Researcher: The target is the photolyase/cryptochrome alpha/beta domain of Xenopus laevis Cryptochrome DASH: RVIICLLRNDLRLHDNEVLHWAHRNADQIVPLYCFDPRHYVGTHYFNFPKTGPHRLKFLLESVRDLRITLKKKGSNLLLRRGKPEEVIEDLVKQLGNVSAVTLHEEATKEETDVESAVKQACTRLGIKYQTFWGSTL

The starting antibody Fv is: VH: EVTLKESGPALVKPTQTLTLTCTFSGFSSSTLSMSGGWIRQPPGKALEWLANIRPNDEKVYNPSLKNRLTISKDTSKNQVVLTMTNMDPVDTATYYCARPDSGSGTVWGQGTMVTVSS VL: DIQMTQSPSSLSASVGDRVTITCLASEDDLVIIAWYQQKPGKAPKLLIYADSKRASGVPSRFSGSGSGTDYTLTISSLQPEDFATYYCQQSYDGKWTFGGGTKVEIK

Co-folded model of the target and the binder:
Amino acid sequence: RVIICLLRNDLRLHDNEVLHWAHRNADQIVPLYCFDPRHYVGTHYFNFPKTGPHRLKFLLESVRDLRITLKKKGSNLLLRRGKPEEVIEDLVKQLGNVSAVTLHEEATKEETDVESAVKQACTRLGIKYQTFWGSTL
Amino acid sequence: EVTLKESGPALVKPTQTLTLTCTFSGFSSSTLSMSGGWIRQPPGKALEWLANIRPNDEKVYNPSLKNRLTISKDTSKNQVVLTMTNMDPVDTATYYCARPDSGSGTVWGQGTMVTVSS
Amino acid sequence: DIQMTQSPSSLSASVGDRVTITCLASEDDLVIIAWYQQKPGKAPKLLIYADSKRASGVPSRFSGSGSGTDYTLTISSLQPEDFATYYCQQSYDGKWTFGGGTKVEIK
């Protein structure tokens, strides 16, 4: 059983519900980070970039650090550029035995639109879609 | 600290529609994702889930009751509302609201007893 | 649609006993399990979420385990305040199902 873990704002190993649940429920997990071009469009062409150079550097360092940590534990972090729903569909077809996609839900419209698209892709592919809501406490 | 409180009628006649309101206190809805859920418990019986509403406004219902239930939220009032149509004496129960998070009810209201009788 | 079979429906135990409560899912559908404690006249209180994580303020004697179809709540050394009814609850895609409950009584 293979579970894809879509990581977005939860780029950490410690206390990551998505990774911990997937690890308990799969023989193999595929941690995935997508550099989604939609996150960058509005910030570079309006007065204040949403992803500034320091924030982008921090993101890239966080991704690299998580990948190194996962490799030490016998796993990896798969990096892709593109829309998560399209990347996941391609990946499921390539792997051939994916049981589920899991992710941490987010509150913004952009991120909930991604969640809906991923859920629709999972339905088309006949695989399970399991999410964790963010702690509000 | 987030707290929940149920409000609504204590007595409903058969065939009437029940409306229950869950009011959230102790946070700003503009800074926290608002979700809600409803669970009932007939006297001396097990818990029965009724409905959840997710932060993205997706609504999910107990399949055995879904044609009788409507859940909604009003983030400006910090409220989650449940309506249940065509009430019957077997629907007599304590009704709880709860906040769903990571597949569980992390905060619960105290419950409100609803009796359905003539 | 997943059914949850909780067993036993009741048990009697003494302070200090190890207590085990089981929930069986009708299918291995990658559900998330929570466990609740309920005392008479009170709302349920979350004990365990995400199959095995203790909620804030829950003593370490409570533990959850399991995967697939078989899930267990264990109380390693029963205390006087633990006499209550316990419920498991599965979650998939925002839909919940509760088990029938287990009443833990003092022997």

How does it sit, numbering each chain sequentially?

Modeller: VL D28, D29 and D51 form salt bridges with target R1, K128 and R24, while VL L30 and I32 lie against W21. VH R54 pairs with target E105, and VH P100 rests on W133. All structures and outcomes here are computed predictions about the interface, not measurements.

Researcher: The first step is R to Y at VH position 54, where arginine contacts target E105, T131 and W133. Would you agree that this makes a better binder?

Modeller: I disagree; it is predicted to bind worse. The tyrosine cannot be placed reliably, so blaming the missing salt bridge is only an inference.

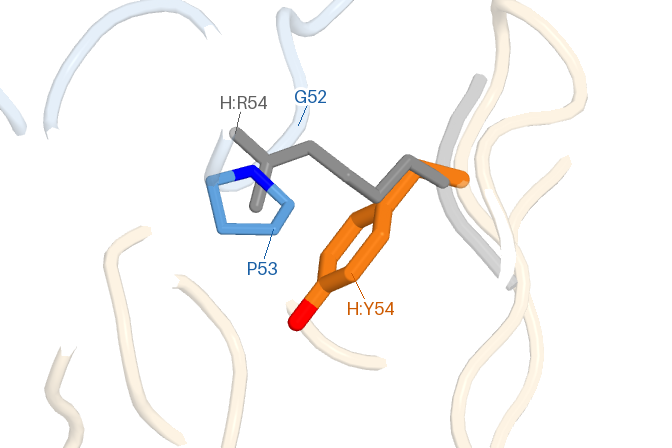
R to Y at VH position 54 near target G52 and P53, with the old binder overlaid on the new pose, old side chain gray, new orange and target blue. Here and below, any dashes link polar atoms that lie close in one sampled model; the text follows the consensus of the predictions, so the two can differ.

Researcher: Estimate the effect of S to R at VH position 33, where serine grazes target A107.

Modeller: It likely improves binding greatly, and becomes the baseline. Arginine lies against target K109, and VH N56 gains a hydrogen bond to S116. The longer side chain probably reaches surface that serine cannot.

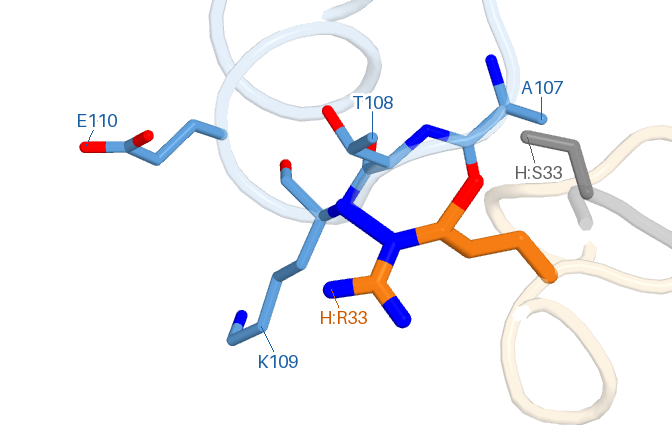
S to R at VH position 33, overlaid on the new pose beside target A107 through E110.

Researcher: Will binding be less tight after R to Q at VH position 54, which pairs with target E105 near the like-charged K119?

Modeller: Yes, less tight in the prediction. Glutamine only brushes E105, suggesting that a neutral amide cannot replace the charge.

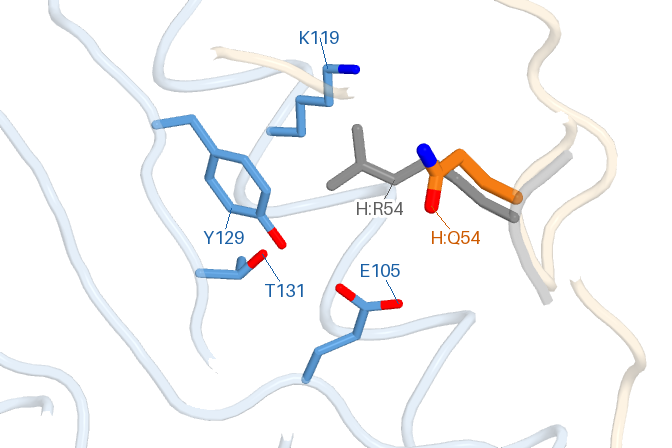
R to Q at VH position 54, with target E105, K119, Y129 and T131.

Researcher: VH G105 has no stable target contact. Would G to K at position 105 raise or lower binding?

Modeller: Lower it, most likely. Lysine hydrogen-bonds to the target's L137 backbone, but VL V31 loses its backbone bond to W21. These contacts do not clearly explain the decline.

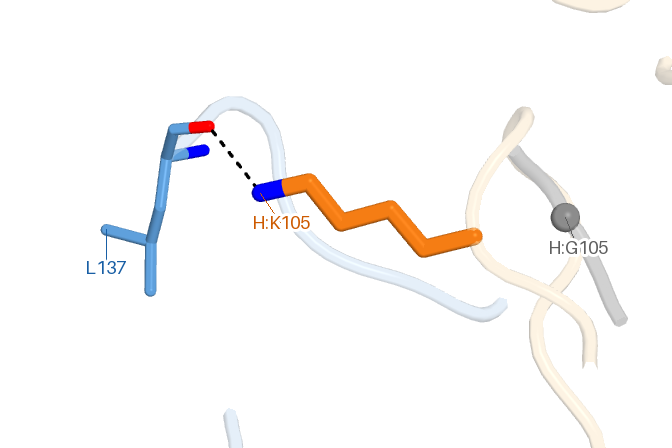
G to K at VH position 105, overlaid on the new pose beside target L137.

Researcher: In VL, take A to M at position 50 with D to E at position 93. Alanine contacts target E17, R24 and F132; aspartate pairs with K119. Is affinity gained or lost?

Modeller: Predicted affinity is lost. Methionine adds target H20 but drops the R24 bond, and glutamate merely grazes K128. The pose shifts and VL D29 loses its salt bridge, a plausible cost that neither substitution can be singled out for.

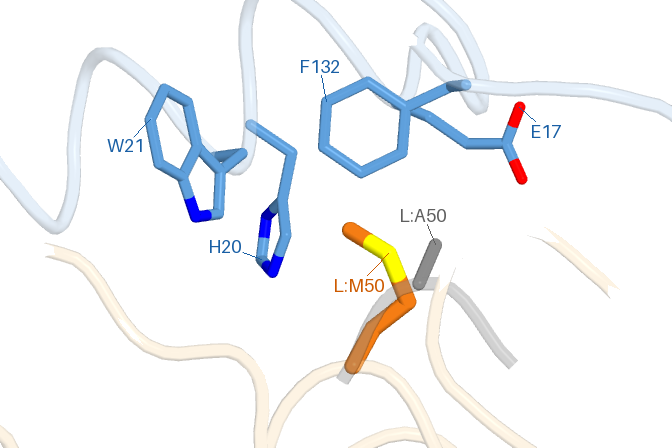
A to M at VL position 50, with target E17, H20, W21 and F132.

Researcher: Hypothetically, would Y to Q at VL position 92, which rests on target K128, make binding worse or better?

Modeller: Better, as modelled, and this becomes the baseline. Glutamine only skims target K128 and Q130, but neighbouring VL D93 gains a backbone hydrogen bond to Q130. Removing the ring may let the loop settle against that strand.

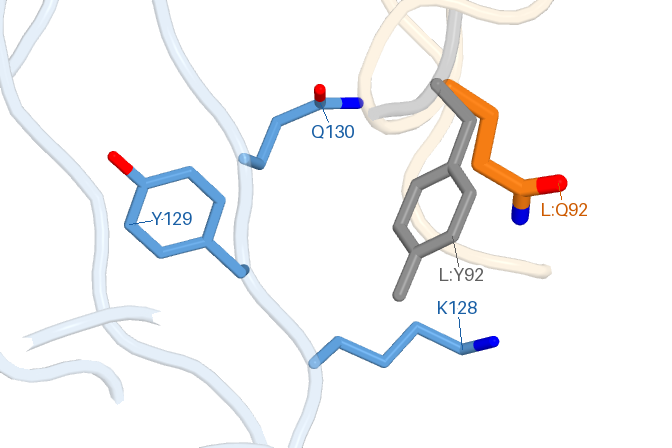
Y to Q at VL position 92, with target K128, Y129 and Q130.

Researcher: Suppose I claim that P to M at VH position 100, against target W133, beats the baseline. Do you agree?

Modeller: No, predicted binding is about equal, so proline stays. Methionine also contacts W133, which apparently accepts either nonpolar partner.

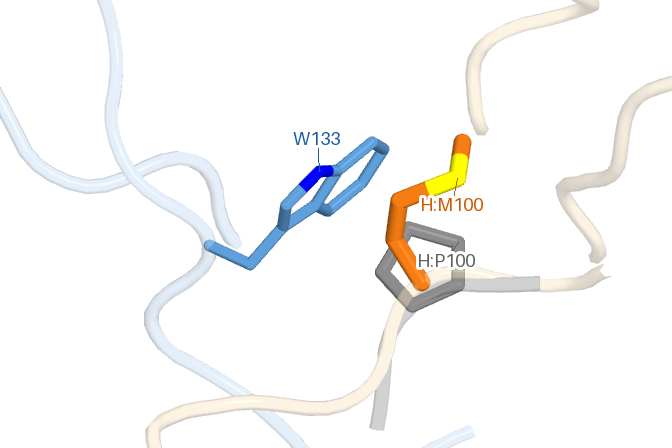
P to M at VH position 100, with target W133.

Researcher: What is your estimate for R to N at VH position 54, the partner of target E105?

Modeller: It likely impairs binding. Asparagine makes no lasting contact, the pose shifts, and VH R33 takes over E105 while losing its backbone bond to A107. Arginine at 54 seems to supply both reach and charge.

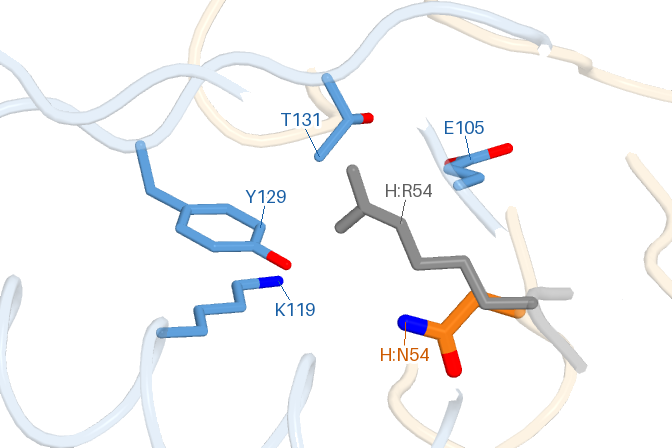
R to N at VH position 54, with target E105, K119, Y129 and T131.

Researcher: VH R33 now touches target K109, hydrogen-bonds to A107 and T112, and forms a salt bridge with D113. Will R to W at position 33 loosen binding?

Modeller: Yes, it is predicted to be far looser. Tryptophan contacts target A107, T108 and T112, but that packing apparently cannot replace the charge pairing with D113.

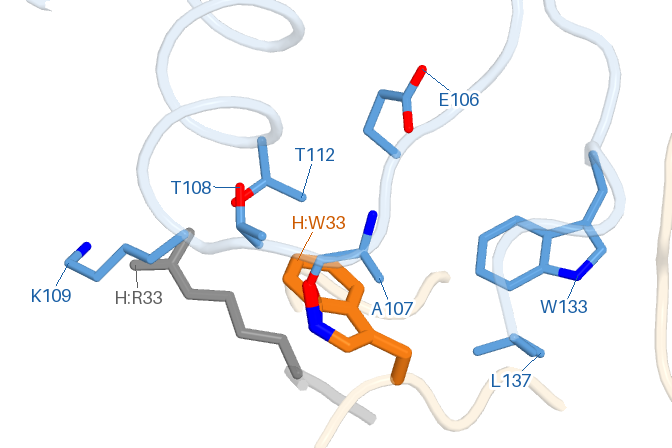
R to W at VH position 33, with target A107, T108, K109 and T112.

Researcher: Would D to Y at VL position 29, which pairs with target K128, be expected to raise or lower binding?

Modeller: Lower it sharply, most likely. No dependable pose emerges, though losing the acid that faces the lysine is a plausible cause.

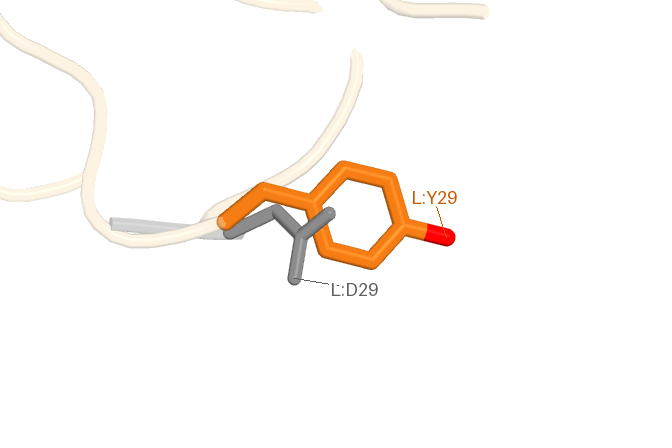
D to Y at VL position 29, with the old binder overlaid on the new pose.

Researcher: VL D28 pairs with target R1. Explain whether D to Q at position 28 gains or loses affinity.

Modeller: It loses a great deal of predicted affinity. Glutamine finds no stable partner, and VH R54 also loses its bridge to target E105. This aspartate may help anchor the whole pose.

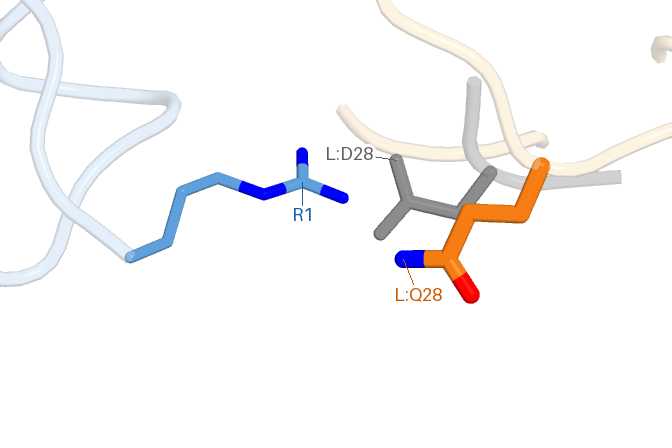
D to Q at VL position 28, with target R1.

Researcher: VL L30 nestles among target R1, W21, N25 and K128. Would L to H at position 30 be worse or better?

Modeller: Far worse, by prediction. Histidine keeps the backbone bond to target Q130 and adds a hydrogen bond to S99, but VH R33 loses its D113 bridge. A polar ring probably suits the surface around W21 less than leucine does.

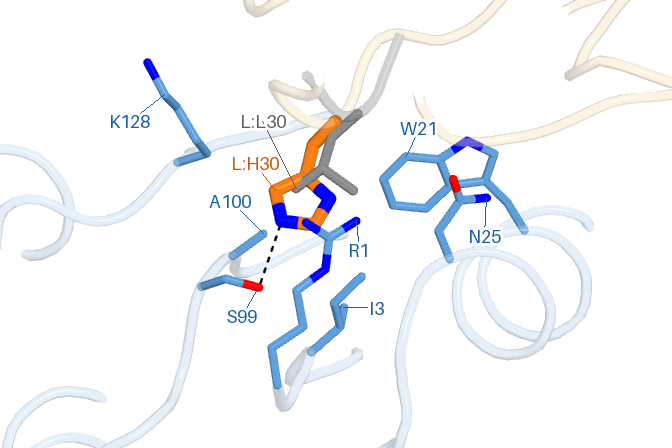
L to H at VL position 30, with target R1, W21, S99 and K128.

Researcher: Consider N to Y at VH position 56 with D to E at VL position 93. Asparagine hydrogen-bonds to target S116; aspartate contacts K119 and Q130. Agree or disagree that this binds better?

Modeller: Agree, it is predicted to bind slightly better, and both substitutions enter the baseline. Tyrosine lies against target E115 and S116. Glutamate gives up K119 but keeps Q130, touches K128 and bonds to the Y129 backbone. Either change could account for the gain.

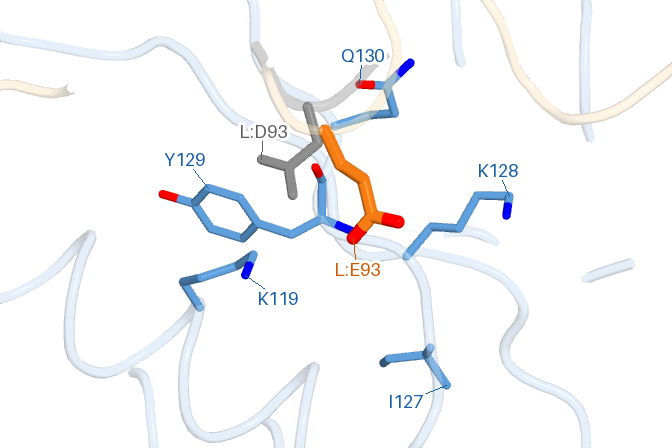
D to E at VL position 93, with target K119 and I127 through Q130.

Researcher: Estimate S to L at VH position 35 with Q to L at VL position 92. Serine brushes target W133, and glutamine skims K128 and Q130.

Modeller: The pair likely impairs binding greatly. The leucines meet target W133 and K128 respectively, but VH L32 loses A107 and T108, and VH R33 loses its backbone-to-backbone bond with A107. Disturbing that loop may outweigh the added packing.

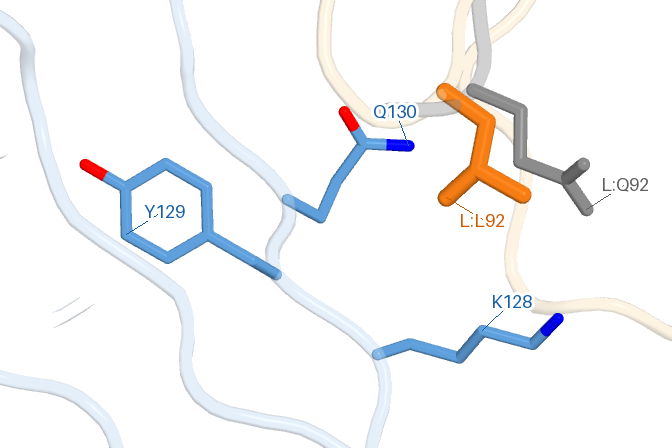
Q to L at VL position 92, with target K128, Y129 and Q130.

Researcher: Will S to L at VH position 35 alone, beside target W133, leave the target less tightly bound?

Modeller: Yes, as modelled. Leucine meets W133 and the same loop contacts disappear, suggesting that bulk here displaces the loop. The decline is smaller than for the pair, so leucine at VL 92 probably carries its own cost.

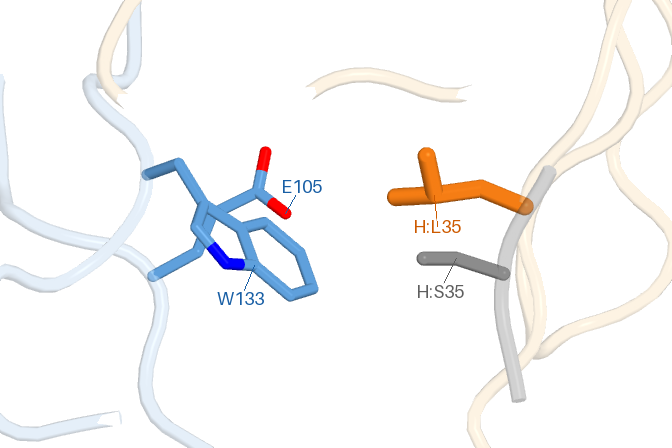
S to L at VH position 35, with target E105 and W133.

Researcher: In VH, L32 touches target A107 and T108, while S102 bonds to the G134 backbone and touches S135. Would L to R at position 32 with S to N at position 102 raise or lower binding?

Modeller: Lower it slightly, most likely. Arginine keeps only A107, and asparagine just grazes target W133 through L137. Either loss of contact could be responsible.

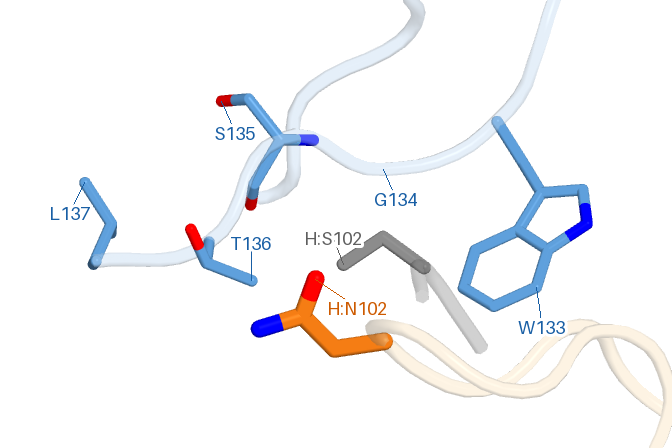
S to N at VH position 102, with target W133 through L137.

Researcher: Again in VH, take L to M at position 32 with R to Y at position 33. Leucine touches target A107 and T108; arginine engages A107, K109, T112 and D113. Is affinity gained or lost?

Modeller: Much predicted affinity is lost. Methionine holds no contact, while tyrosine lies along target A107 through K109 without the D113 bridge. That echoes the tryptophan result, although this step does not separate the two substitutions.

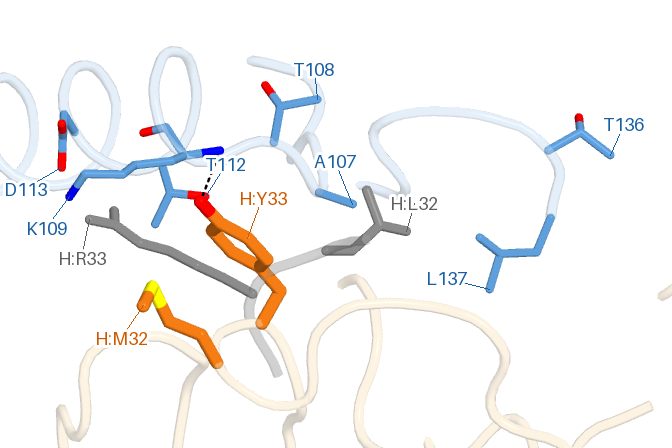
L to M at VH position 32 and R to Y at 33, with target A107, T108, K109, T112 and D113.

Researcher: Which design comes out best overall?

Modeller: The one carrying VH R33 and Y56 with VL Q92 and E93. It is predicted to bind far better than the start, with moderate confidence in its interface: VH: EVTLKESGPALVKPTQTLTLTCTFSGFSSSTLRMSGGWIRQPPGKALEWLANIRPYDEKVYNPSLKNRLTISKDTSKNQVVLTMTNMDPVDTATYYCARPDSGSGTVWGQGTMVTVSS VL: DIQMTQSPSSLSASVGDRVTITCLASEDDLVIIAWYQQKPGKAPKLLIYADSKRASGVPSRFSGSGSGTDYTLTISSLQPEDFATYYCQQSQEGKWTFGGGTKVEIK

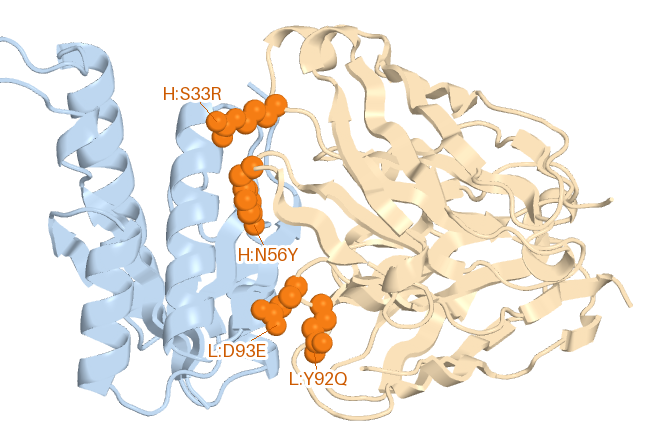
The final complex, with target pale blue, binder pale orange and side chains that differ from the start as orange spheres.

Researcher: What does this target want from a binder?

Modeller: The predictions favor matched charges: arginines at VH 33 and 54 facing target D113 and E105, and aspartates at VL 28 and 29 facing target R1 and K128. They also favor leucine at VL 30 against target W21, a small residue at VH 35, and glutamine at VL 92 beside the target's Q130 strand. VH 100 accepts proline or methionine, and VH Y56 with VL E93 helps slightly as a pair.

They argue against neutralizing those four charges, putting histidine at VL 30, or replacing VH G105 with lysine. Extra packing seldom compensates in these models when existing salt bridges or backbone hydrogen bonds are lost.